# Tuning an antibody Fv against a Streptomyces isomerase

The starting design is an antibody Fv modelled against helices and a neighbouring loop of an isomerase from Streptomyces termitum. Its heavy chain (HC) and light chain (LC) are each numbered sequentially, and residues without a chain label belong to the target.

Target: MPQIAVDHSAPLDRRGFALALHALLAEATGVPAAACTTRFRRVEEAFTGTGTAERAVAHVDIVLRYGRHDDAKRRISKAVLALLRGHLAPPGDARLSVEIRDFENSYVEG

Starting design: VH: QVQLQQSGAELMKPGASVKISCKATGYISDLNFLEWVKQRPGHGLEWIGEIDLDDLRTNYNEKFKGKATFTADTSSNTAYMQLSSLTSEDSAVYYCARIPVLKVEKGSYWGQGTSVTVSS VL: DIKMTQSPSSMYASLGERVTITCKASQDISKWLSWFQQKPGKSPKTLIYRASNLADGVPSRFSGSGSGQDYSLTISSLEYEDMGIYYCLQTDGLPWTFGSGTKLEIK

The two are predicted to dock like this:
Amino acid sequence: MPQIAVDHSAPLDRRGFALALHALLAEATGVPAAACTTRFRRVEEAFTGTGTAERAVAHVDIVLRYGRHDDAKRRISKAVLALLRGHLAPPGDARLSVEIRDFENSYVEG
Amino acid sequence: QVQLQQSGAELMKPGASVKISCKATGYISDLNFLEWVKQRPGHGLEWIGEIDLDDLRTNYNEKFKGKATFTADTSSNTAYMQLSSLTSEDSAVYYCARIPVLKVEKGSYWGQGTSVTVSS
Amino acid sequence: DIKMTQSPSSMYASLGERVTITCKASQDISKWLSWFQQKPGKSPKTLIYRASNLADGVPSRFSGSGSGQDYSLTISSLEYEDMGIYYCLQTDGLPWTFGSGTKLEIK
């Protein structure tokens, strides 16, 4: 049920990251890892800061069922950020970000 | 190896303020949160609160709001807790700690403790 | 606040004995529970996090279990170095709250 999207231009061990991420979320939320879906989307071009230098990016967007305090979501997000950094392949100076949001009540699965 | 080194023991008068430091040494790139813990003799451990070392956001145990104030100086890798309006109930050993709550968090570190004694 | 009821408050046990210490939370804490050991004059040391995960450098004779409101720490075969005070801590909700501690002494 957790839905994850990863937008990145930074080289990333996609499979390794997704498997580790699903395990982390299962621990943190109690939802089985098998219920997690991670989609990867390639960023063709990214500009950061003043726009004069192109810096690699990776952003992880995680949507979960509601019911967690913002502090809990923040702790999970920081753990995901560290995990993301560890799966850069090769390691490098990329701008990384993670956000956790709650599903709206309109969310349904098929 | 990360170590948390706290400032030395303090003998204080009632009504004064004290500032305890906690310096992280070694590799600290993933030290996101720092917890502060109080221990009075015979009273066990009590969580005072925490500071996020990345953006300096704080969470306080309601019991310590107005008593404890957390700050940090990221340039020196040092966190601080100030205790105000000291009373004899503030006499305790105070710890700073990094307490992992997820498997991916690799390190558990506790400072050596700072003894604060408040006397008349 | 989530109340943690820790039992027993103190106990004596023999070397090699299996020791179990329990904590009960006032509500379901979804395995967000840690165990600590504190030896006299020393800082606490993390033993277990997330109910059952052994912290680095902790001997395998220590284990944690539980779910919902009920959690336990087990020492499979007590050693002399295991004397001290044991605390649980719930990390499910703010404020984080410790159990009152269990003093473990060897007969």
């Amino acid at each position: 049920m957790p839905q994850i999207a990863v937008d990145h231009s930074a080289p990333l061990d996609r499979r390794g990251f997704a498997l580790a991420l699903h395990a982390l979320l299962a621990e943190a939320t109690g939802v089985p890892a098998a219920a997690c879906t991670t989609r990867f989307r390639r960023v063709e071009e990214a500009f950061t800061g003043t726009g004069t230098a192109e810096r690699a990016v990776a952003h992880v967007d995680i949507v979960l069922r509601y019911g967690r305090h913002d502090d809990a979501k923040r702790r999970i997000s920081k753990a995901v950020l560290a995990l993301l950094r560890g799966h850069l392949a090769p390691p490098g100076d990329a701008r990384l970000s993670v956000e956790i949001r709650d599903f709206e009540n309109s969310y349904v699965e098929g | 190896q990360v170590q948390l080194q706290q400032s030395g023991a303090e003998l204080m008068k009632p009504g004064a303020s004290v500032k305890i430091s906690c310096k992280a040494t070694g590799y600290i790139s993933d030290l996101n949160f720092l917890e502060w813990v109080k221990q009075r003799p015979g009273h066990g451990l009590e969580w005072i609160g925490e500071i996020d070392l990345d953006d300096l956001r704080t969470n306080y145990n309601e019991k310590f709001k107005g008593k404890a104030t957390f700050t940090a100086d990221t340039s020196s890798n040092t966190a601080y807790m100030q205790l105000s309006s000291l009373t004899s109930e503030d006499s305790a050993v105070y710890y700073c700690a990094r307490i992992p709550v997820l498997k991916v968090e690799k390190g558990s570190y506790w400072g050596q403790g700072t003894s604060v004694t408040v006397s008349s | 606040d989530i109340k943690m009821t820790q039992s027993p408050s103190s106990m004596y046990a023999s070397l090699g004995e299996r020791v179990t210490i329990t904590c009960k939370a006032s509500q379901d804490i979804s395995k967000w529970l840690s165990w600590f050991q504190q030896k006299p004059g020393k800082s606490p040391k993390t033993l277990i996090y997330r109910a059952s995960n052994l912290a680095d450098g902790v001997p395998s004779r220590f284990s944690g279990s539980g779910s919902g409101q009920d959690y336990s720490l087990t020492i499979s075969s007590l050693e002399y170095e295991d004397m001290g005070i044991y605390y649980c801590l719930q990390t499910d909700g703010l404020p984080w709250t410790f159990g009152s501690g269990t003093k473990l002494e060897i007969k």

Acidic side chains meet a basic helix: HC E35 and HC E50 form salt bridges with R75, while HC D52, HC D54 and HC D55 share R74 and K78. HC F33 rests against R75 and K78, HC R57 lies beside R74, and CDR-H3 reaches across to L24, E27 and A28.

All structures and binding changes here are computed by a model, not measured. Each mutant is made from, and compared with, the best design so far, called the working design.

## HC D30Q+F33D+L102Y and LC W96Y

This mutant is probably a far weaker binder than the start. The model cannot place it reliably, so its new contacts are unknown. HC F33 and LC W96 both lay against R75, HC L102 covered E27 and A28, and HC D30 only grazed the target. Disturbing that much packing may be costly, but no single substitution can be blamed.

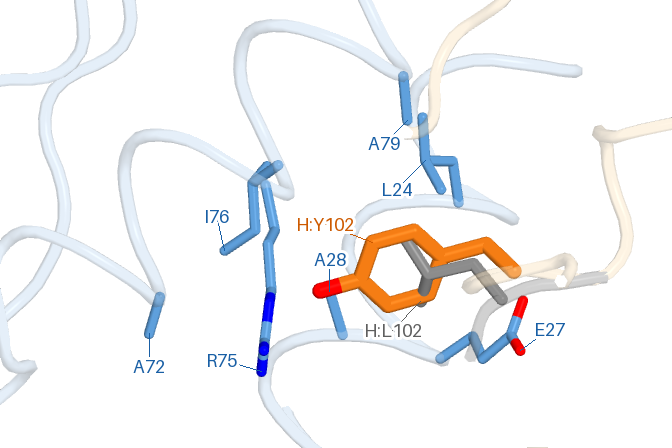
HC L102Y near E27, A28 and R75, with the old side chain gray, the new one orange and target residues blue. These views use one predicted model apiece and draw its polar contacts as dashes; the discussion ignores those that don't recur across predictions.

## HC N59Y+L102K+V104Y and LC L94N

Put simply, this set is predicted to make the Fv stick much less tightly, and no dependable pose emerges. HC N59 hydrogen-bonded to D71, and LC L94 leaned on the same residue. In CDR-H3, a charge and a bulky ring replace aliphatic side chains by A28 and L24, which may suit that nonpolar surface poorly.

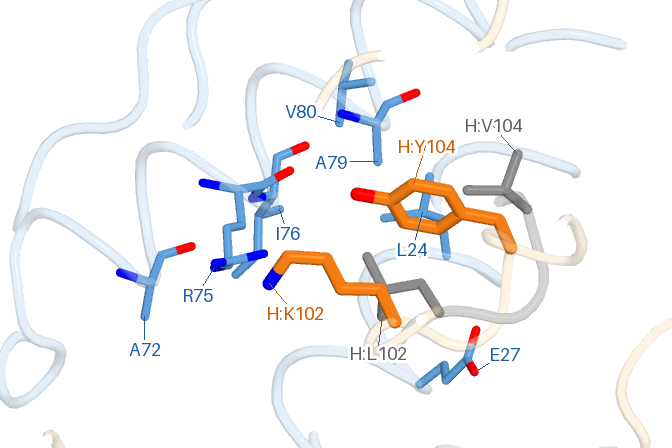
HC L102K+V104Y near L24, E27 and A79, laid onto the earlier design's pose.

## HC R57N+L102P+K103L and LC W32H

These substitutions sharply reduce predicted affinity, leaving the binding position uncertain. HC L102 and LC W32 both covered A28, and both shrink. Proline could also reshape CDR-H3 just where the HC K103 backbone bonds to E27. Any effect of removing HC R57 from beside R74 is hidden among the rest.

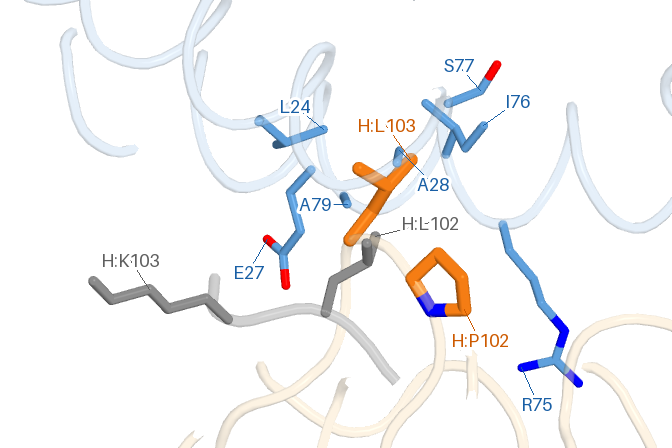
HC L102P+K103L near L24, E27 and A28, overlaid on the earlier design's pose.

## HC R57H

The HC R57H form is expected to grip the target more tightly, and it becomes the working design. In CDR-H2, arginine pressed its positive charge against R74. Histidine, mostly uncharged, keeps the packing and presumably relieves the repulsion. Elsewhere, HC D55 gains a salt bridge with K78 and HC K103 settles against E27.

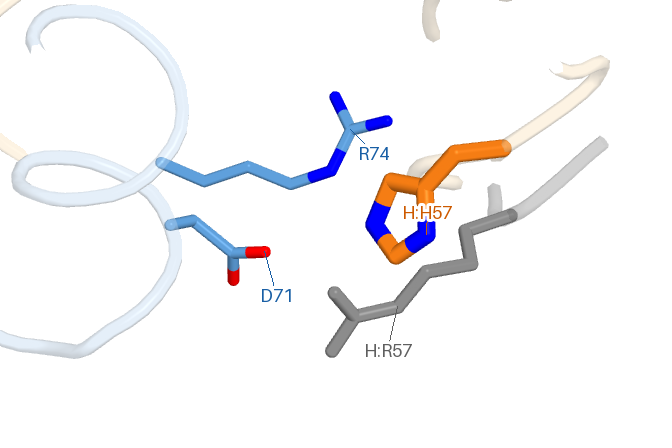
HC R57H beside D71 and R74.

## HC E105G and LC R50K+T91R+D92S

This mutant's affinity probably sinks far below the working design's, and its pose is unresolved. It removes the acids that paired HC E105 with R75 and LC D92 with R68, and adds an arginine at LC 91, near R68. Both moves plausibly spoil the charge match. Lysine may also fail to reproduce LC R50's hydrogen bond to the E27 backbone.

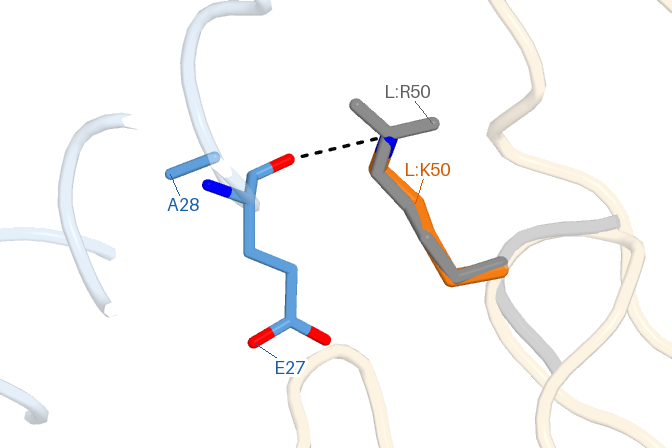
LC R50K near E27 and A28.

## HC H57N+V101L+L102F and LC D92Y

For this Fv, the combination is roughly binding-neutral in the model, so it is not kept. HC N57 and HC L101 preserve packing on R74 and R75 respectively. HC F102 spreads beyond E27 and A28 to L24, R75, I76 and A79, while LC Y92 trades a salt bridge with R68 for packing. HC L31, however, loses touch with K78, A79 and A82, so gains and losses may cancel.

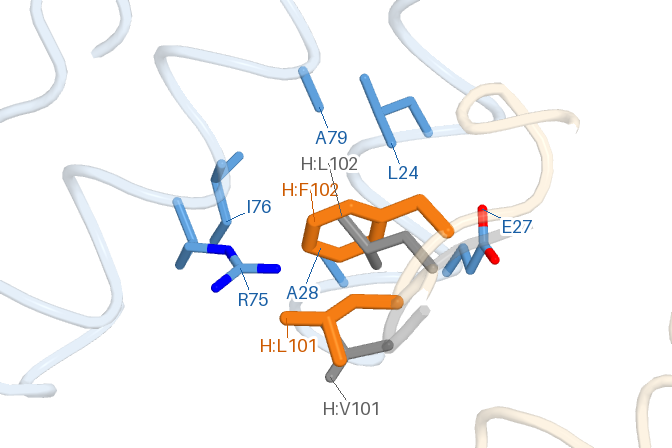
HC V101L+L102F among L24, E27, A28, R75, I76 and A79.

## HC H57D+V101Q+L102H and LC W32Q

Versus the working design, this is probably a much weaker binder, with no trustworthy pose. Aspartate beside R74 looks reasonable on charge alone. But polar side chains also replace HC V101 against R75, HC L102 against E27 and A28, and LC W32 against A28 and R68. Lost hydrophobic packing is a plausible cause.

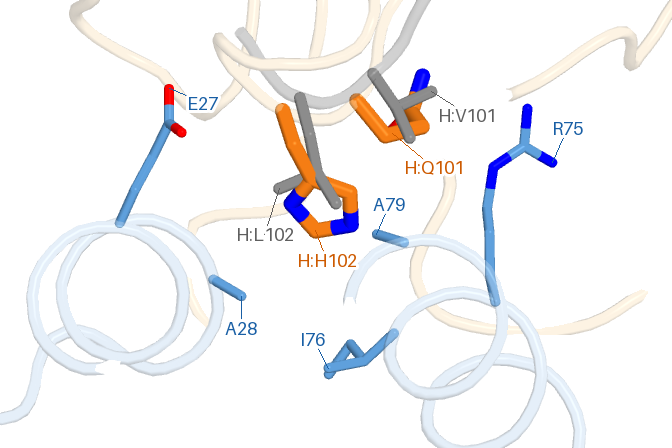
HC V101Q+L102H near E27, A28 and R75.

## HC F33Y+V101E+E105Q and LC R50G

In the model, this mutant sticks about as well as before, and the working design stays. HC Y33 adds a hydrogen bond to R74 but leaves K78. HC E101 forms a salt bridge with R75 as HC Q105 gives one up, suggesting that the acid can be moved within CDR-H3. Contacts from LC 50 and HC L31 disappear with no net penalty.

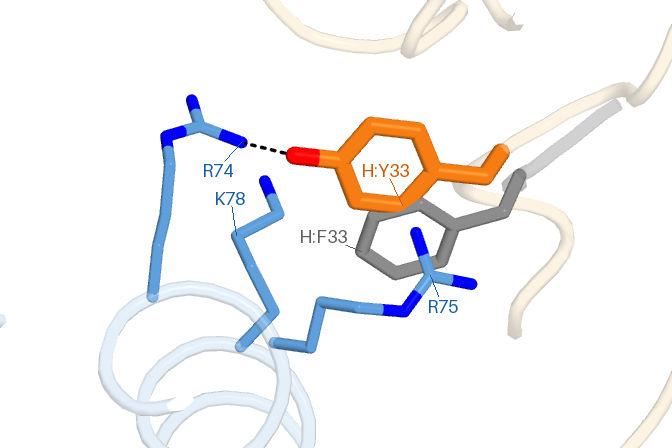
HC F33Y beside R74, R75 and K78.

## HC P100A+V104I and LC D92W+G93D

These substitutions enhance predicted affinity, and all are carried forward. In CDR-L3, LC W92 swaps the R68 salt bridge for packing, keeps the backbone hydrogen bond there and adds one to H69. LC D93 hydrogen-bonds to H69, which glycine only brushed. HC I104 touches L83 instead of L24, and HC 100 has no stable contact before or after.

LC T91 also gains a backbone bond to R68 and LC R50 a salt bridge with E27, though HC D54 loses its bridge to K78. A closer fit to the target loop may explain the gain, but the substitutions are not tested separately.

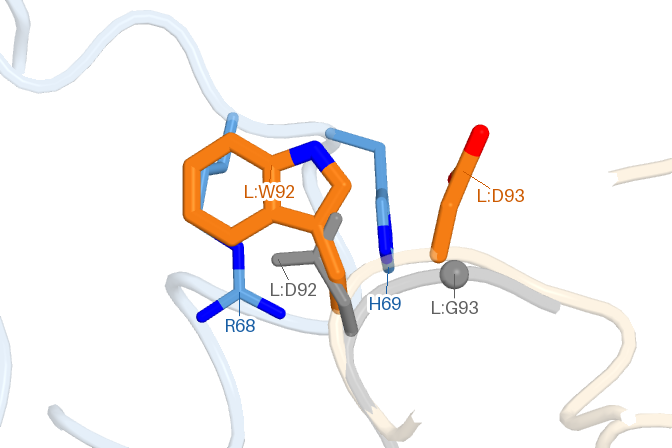
LC D92W+G93D against R68 and H69.

## HC D54S+V101L and LC A51T+W92D

This form is predicted to grip about as tightly as the working design and is set aside. HC S54 hydrogen-bonds to K78, HC L101 still lies against R75, and LC 51 stays clear of the target. LC D92 recovers the R68 salt bridge but drops the backbone bond to H69, while LC R50 loses its bridge to E27. Tryptophan at LC 92 therefore seems dispensable in this setting.

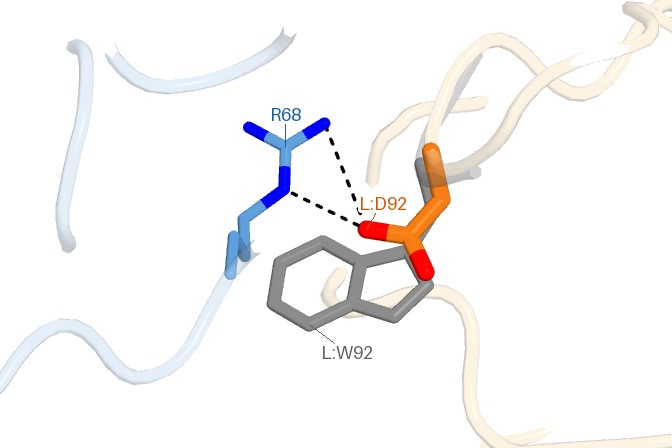
LC W92D next to R68.

## LC A55I

With LC A55I, affinity probably stays level, and alanine is retained. Neither side chain at this CDR-L2 position makes lasting contact with the target, so the added bulk appears to have nothing to act on.

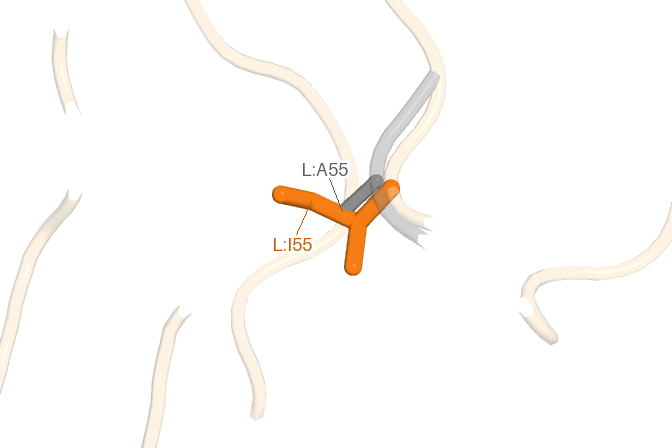
LC A55I, with no target residue close enough to draw.

## HC D54S+H57R+K103E and LC W92D

This set is predicted to hinder binding. HC R57 again crowds R74 with positive charge and loses the hydrogen bond that histidine now makes to D71. HC E103 keeps its backbone bond to E27 but puts acid beside acid. HC S54 bonds to K78, while LC D92 loses contact altogether. Since HC D54S and LC W92D appeared in a neutral mutant, the like-charge pairs are the likelier culprits.

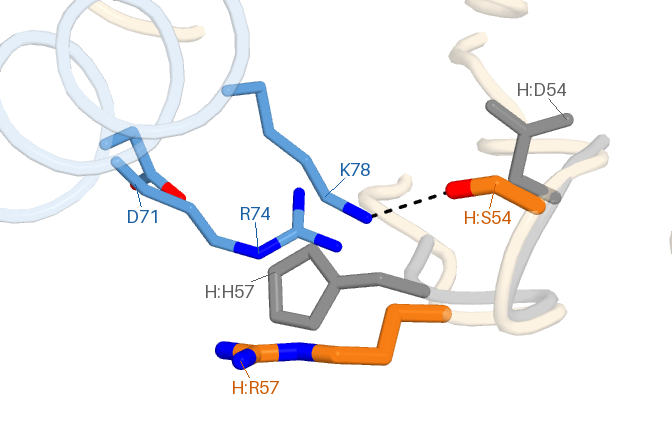
HC D54S+H57R near D71, R74 and K78.

## HC L56G

The HC L56G mutant is probably about as good a binder as the working design, which keeps its leucine. Although it sits between CDR-H2 residues that engage R74, this position has no persistent target contact with either amino acid.

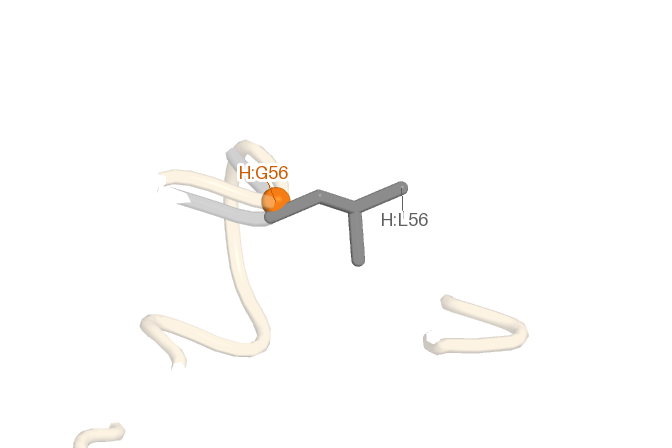
HC L56G, with no target residue near enough to show.

## HC I28K+S29E+E35D+V101L

Here the Fv is predicted to stick more tightly, and this mutant becomes the working design. The contacts do not explain why. HC 28 and HC 29 stay off the target, the shorter HC D35 loses the R75 salt bridge, and HC L101 meets R75 as valine did. HC L31 regains A82, but the HC F33 contact with K78, the LC W96 contact with R75 and the LC D93 hydrogen bond to H69 all go.

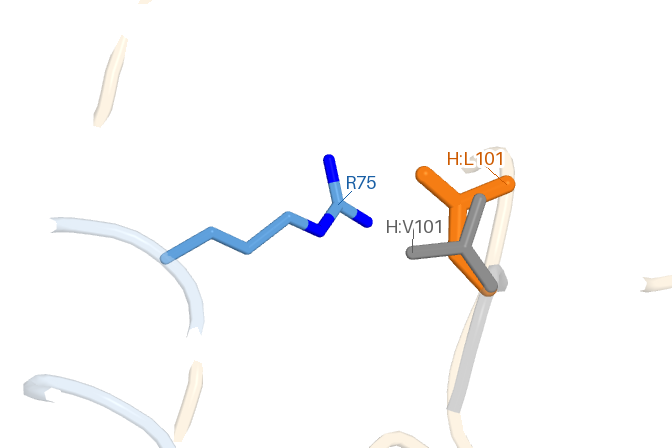
HC V101L against R75.

## HC L31D+E50D and LC R50K+W92M

These substitutions reduce modelled affinity. HC D31 gives up leucine's packing on K78, A79 and A82. HC D50 no longer bridges to R75 and sits near the like-charged D71, and LC K50 keeps only the hydrogen bond to the E27 backbone. LC M92 preserves tryptophan's contacts, so the loss probably lies with the others, despite a new salt bridge from HC E29 to R85.

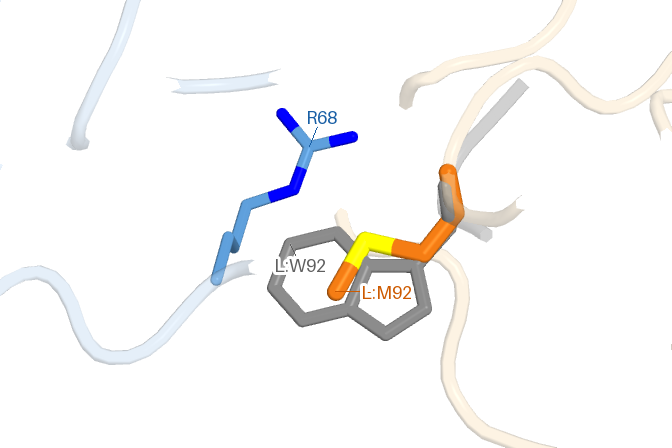
LC W92M next to R68.

## HC D54S+H57K+L102F and LC W92D

This form is expected to grip far less tightly. HC K57 puts positive charge beside R74 and loses the D71 hydrogen bond, as does its neighbour HC N59. LC D92 leaves R68 and bonds only to H69. HC S54 hardly reaches K78, and HC F102 makes the same broad contacts as before. Only the lysine has not appeared in a neutral mutant, which makes it the leading suspect, though the combination may matter.

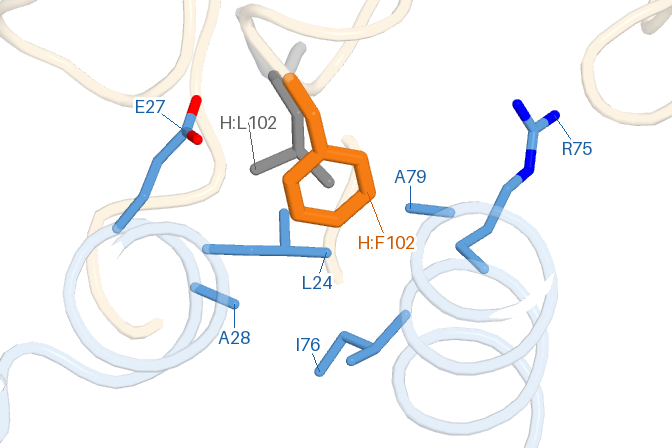
HC L102F among L24, E27, A28, R75, I76 and A79.

## The final design

The best design carries HC I28K+S29E+E35D+R57H+P100A+V101L+V104I and LC D92W+G93D. It is predicted to bind far better than the start, with a confidently modelled interface.

Final design: VH: QVQLQQSGAELMKPGASVKISCKATGYKEDLNFLDWVKQRPGHGLEWIGEIDLDDLHTNYNEKFKGKATFTADTSSNTAYMQLSSLTSEDSAVYYCARIALLKIEKGSYWGQGTSVTVSS VL: DIKMTQSPSSMYASLGERVTITCKASQDISKWLSWFQQKPGKSPKTLIYRASNLADGVPSRFSGSGSGQDYSLTISSLEYEDMGIYYCLQTWDLPWTFGSGTKLEIK

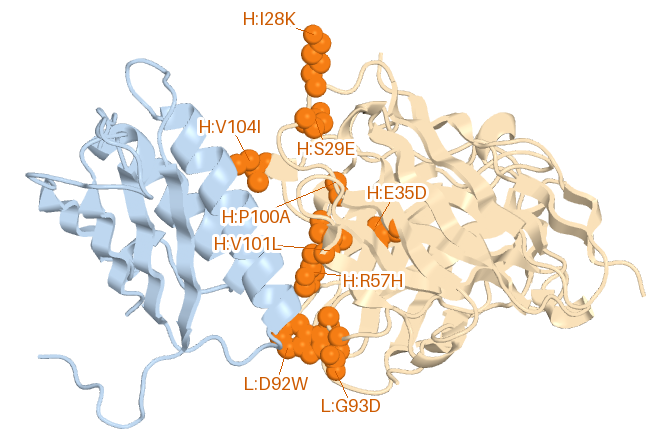
The final complex, with the target pale blue, the binder pale orange and side chains that differ from the start as orange spheres.

## What this target wants

The predictions favor acids facing the basic helix: HC E50 and HC E105 at R75, and HC D52 and HC D55 at R74 and K78. Not every salt bridge is needed, since those from HC 35 and HC 54 vanish in improved designs. The clearest preference is at HC 57, where histidine fits beside R74 and D71, and arginine or lysine is best avoided.

Around these charges, the model favors hydrophobic packing: HC L31 along K78, A79 and A82, HC F33 and HC L101 on R75, HC I104 by A79 and L83, and HC L102 with LC W32 over A28. At HC 102, only leucine and phenylalanine appear in mutants that hold their predicted affinity. On the loop, backbone bonds from LC 91 to R68 and from LC 92 to R68 and H69 accompany the best designs, with tryptophan at LC 92 covering R68.

The predictions argue against an acid at HC 103 beside E27, a shorter acid at HC 50, and polar replacements for several packing residues at once, though these lessons come from combined substitutions. Changes at HC 56 and LC 55, which stay off the target, make little predicted difference.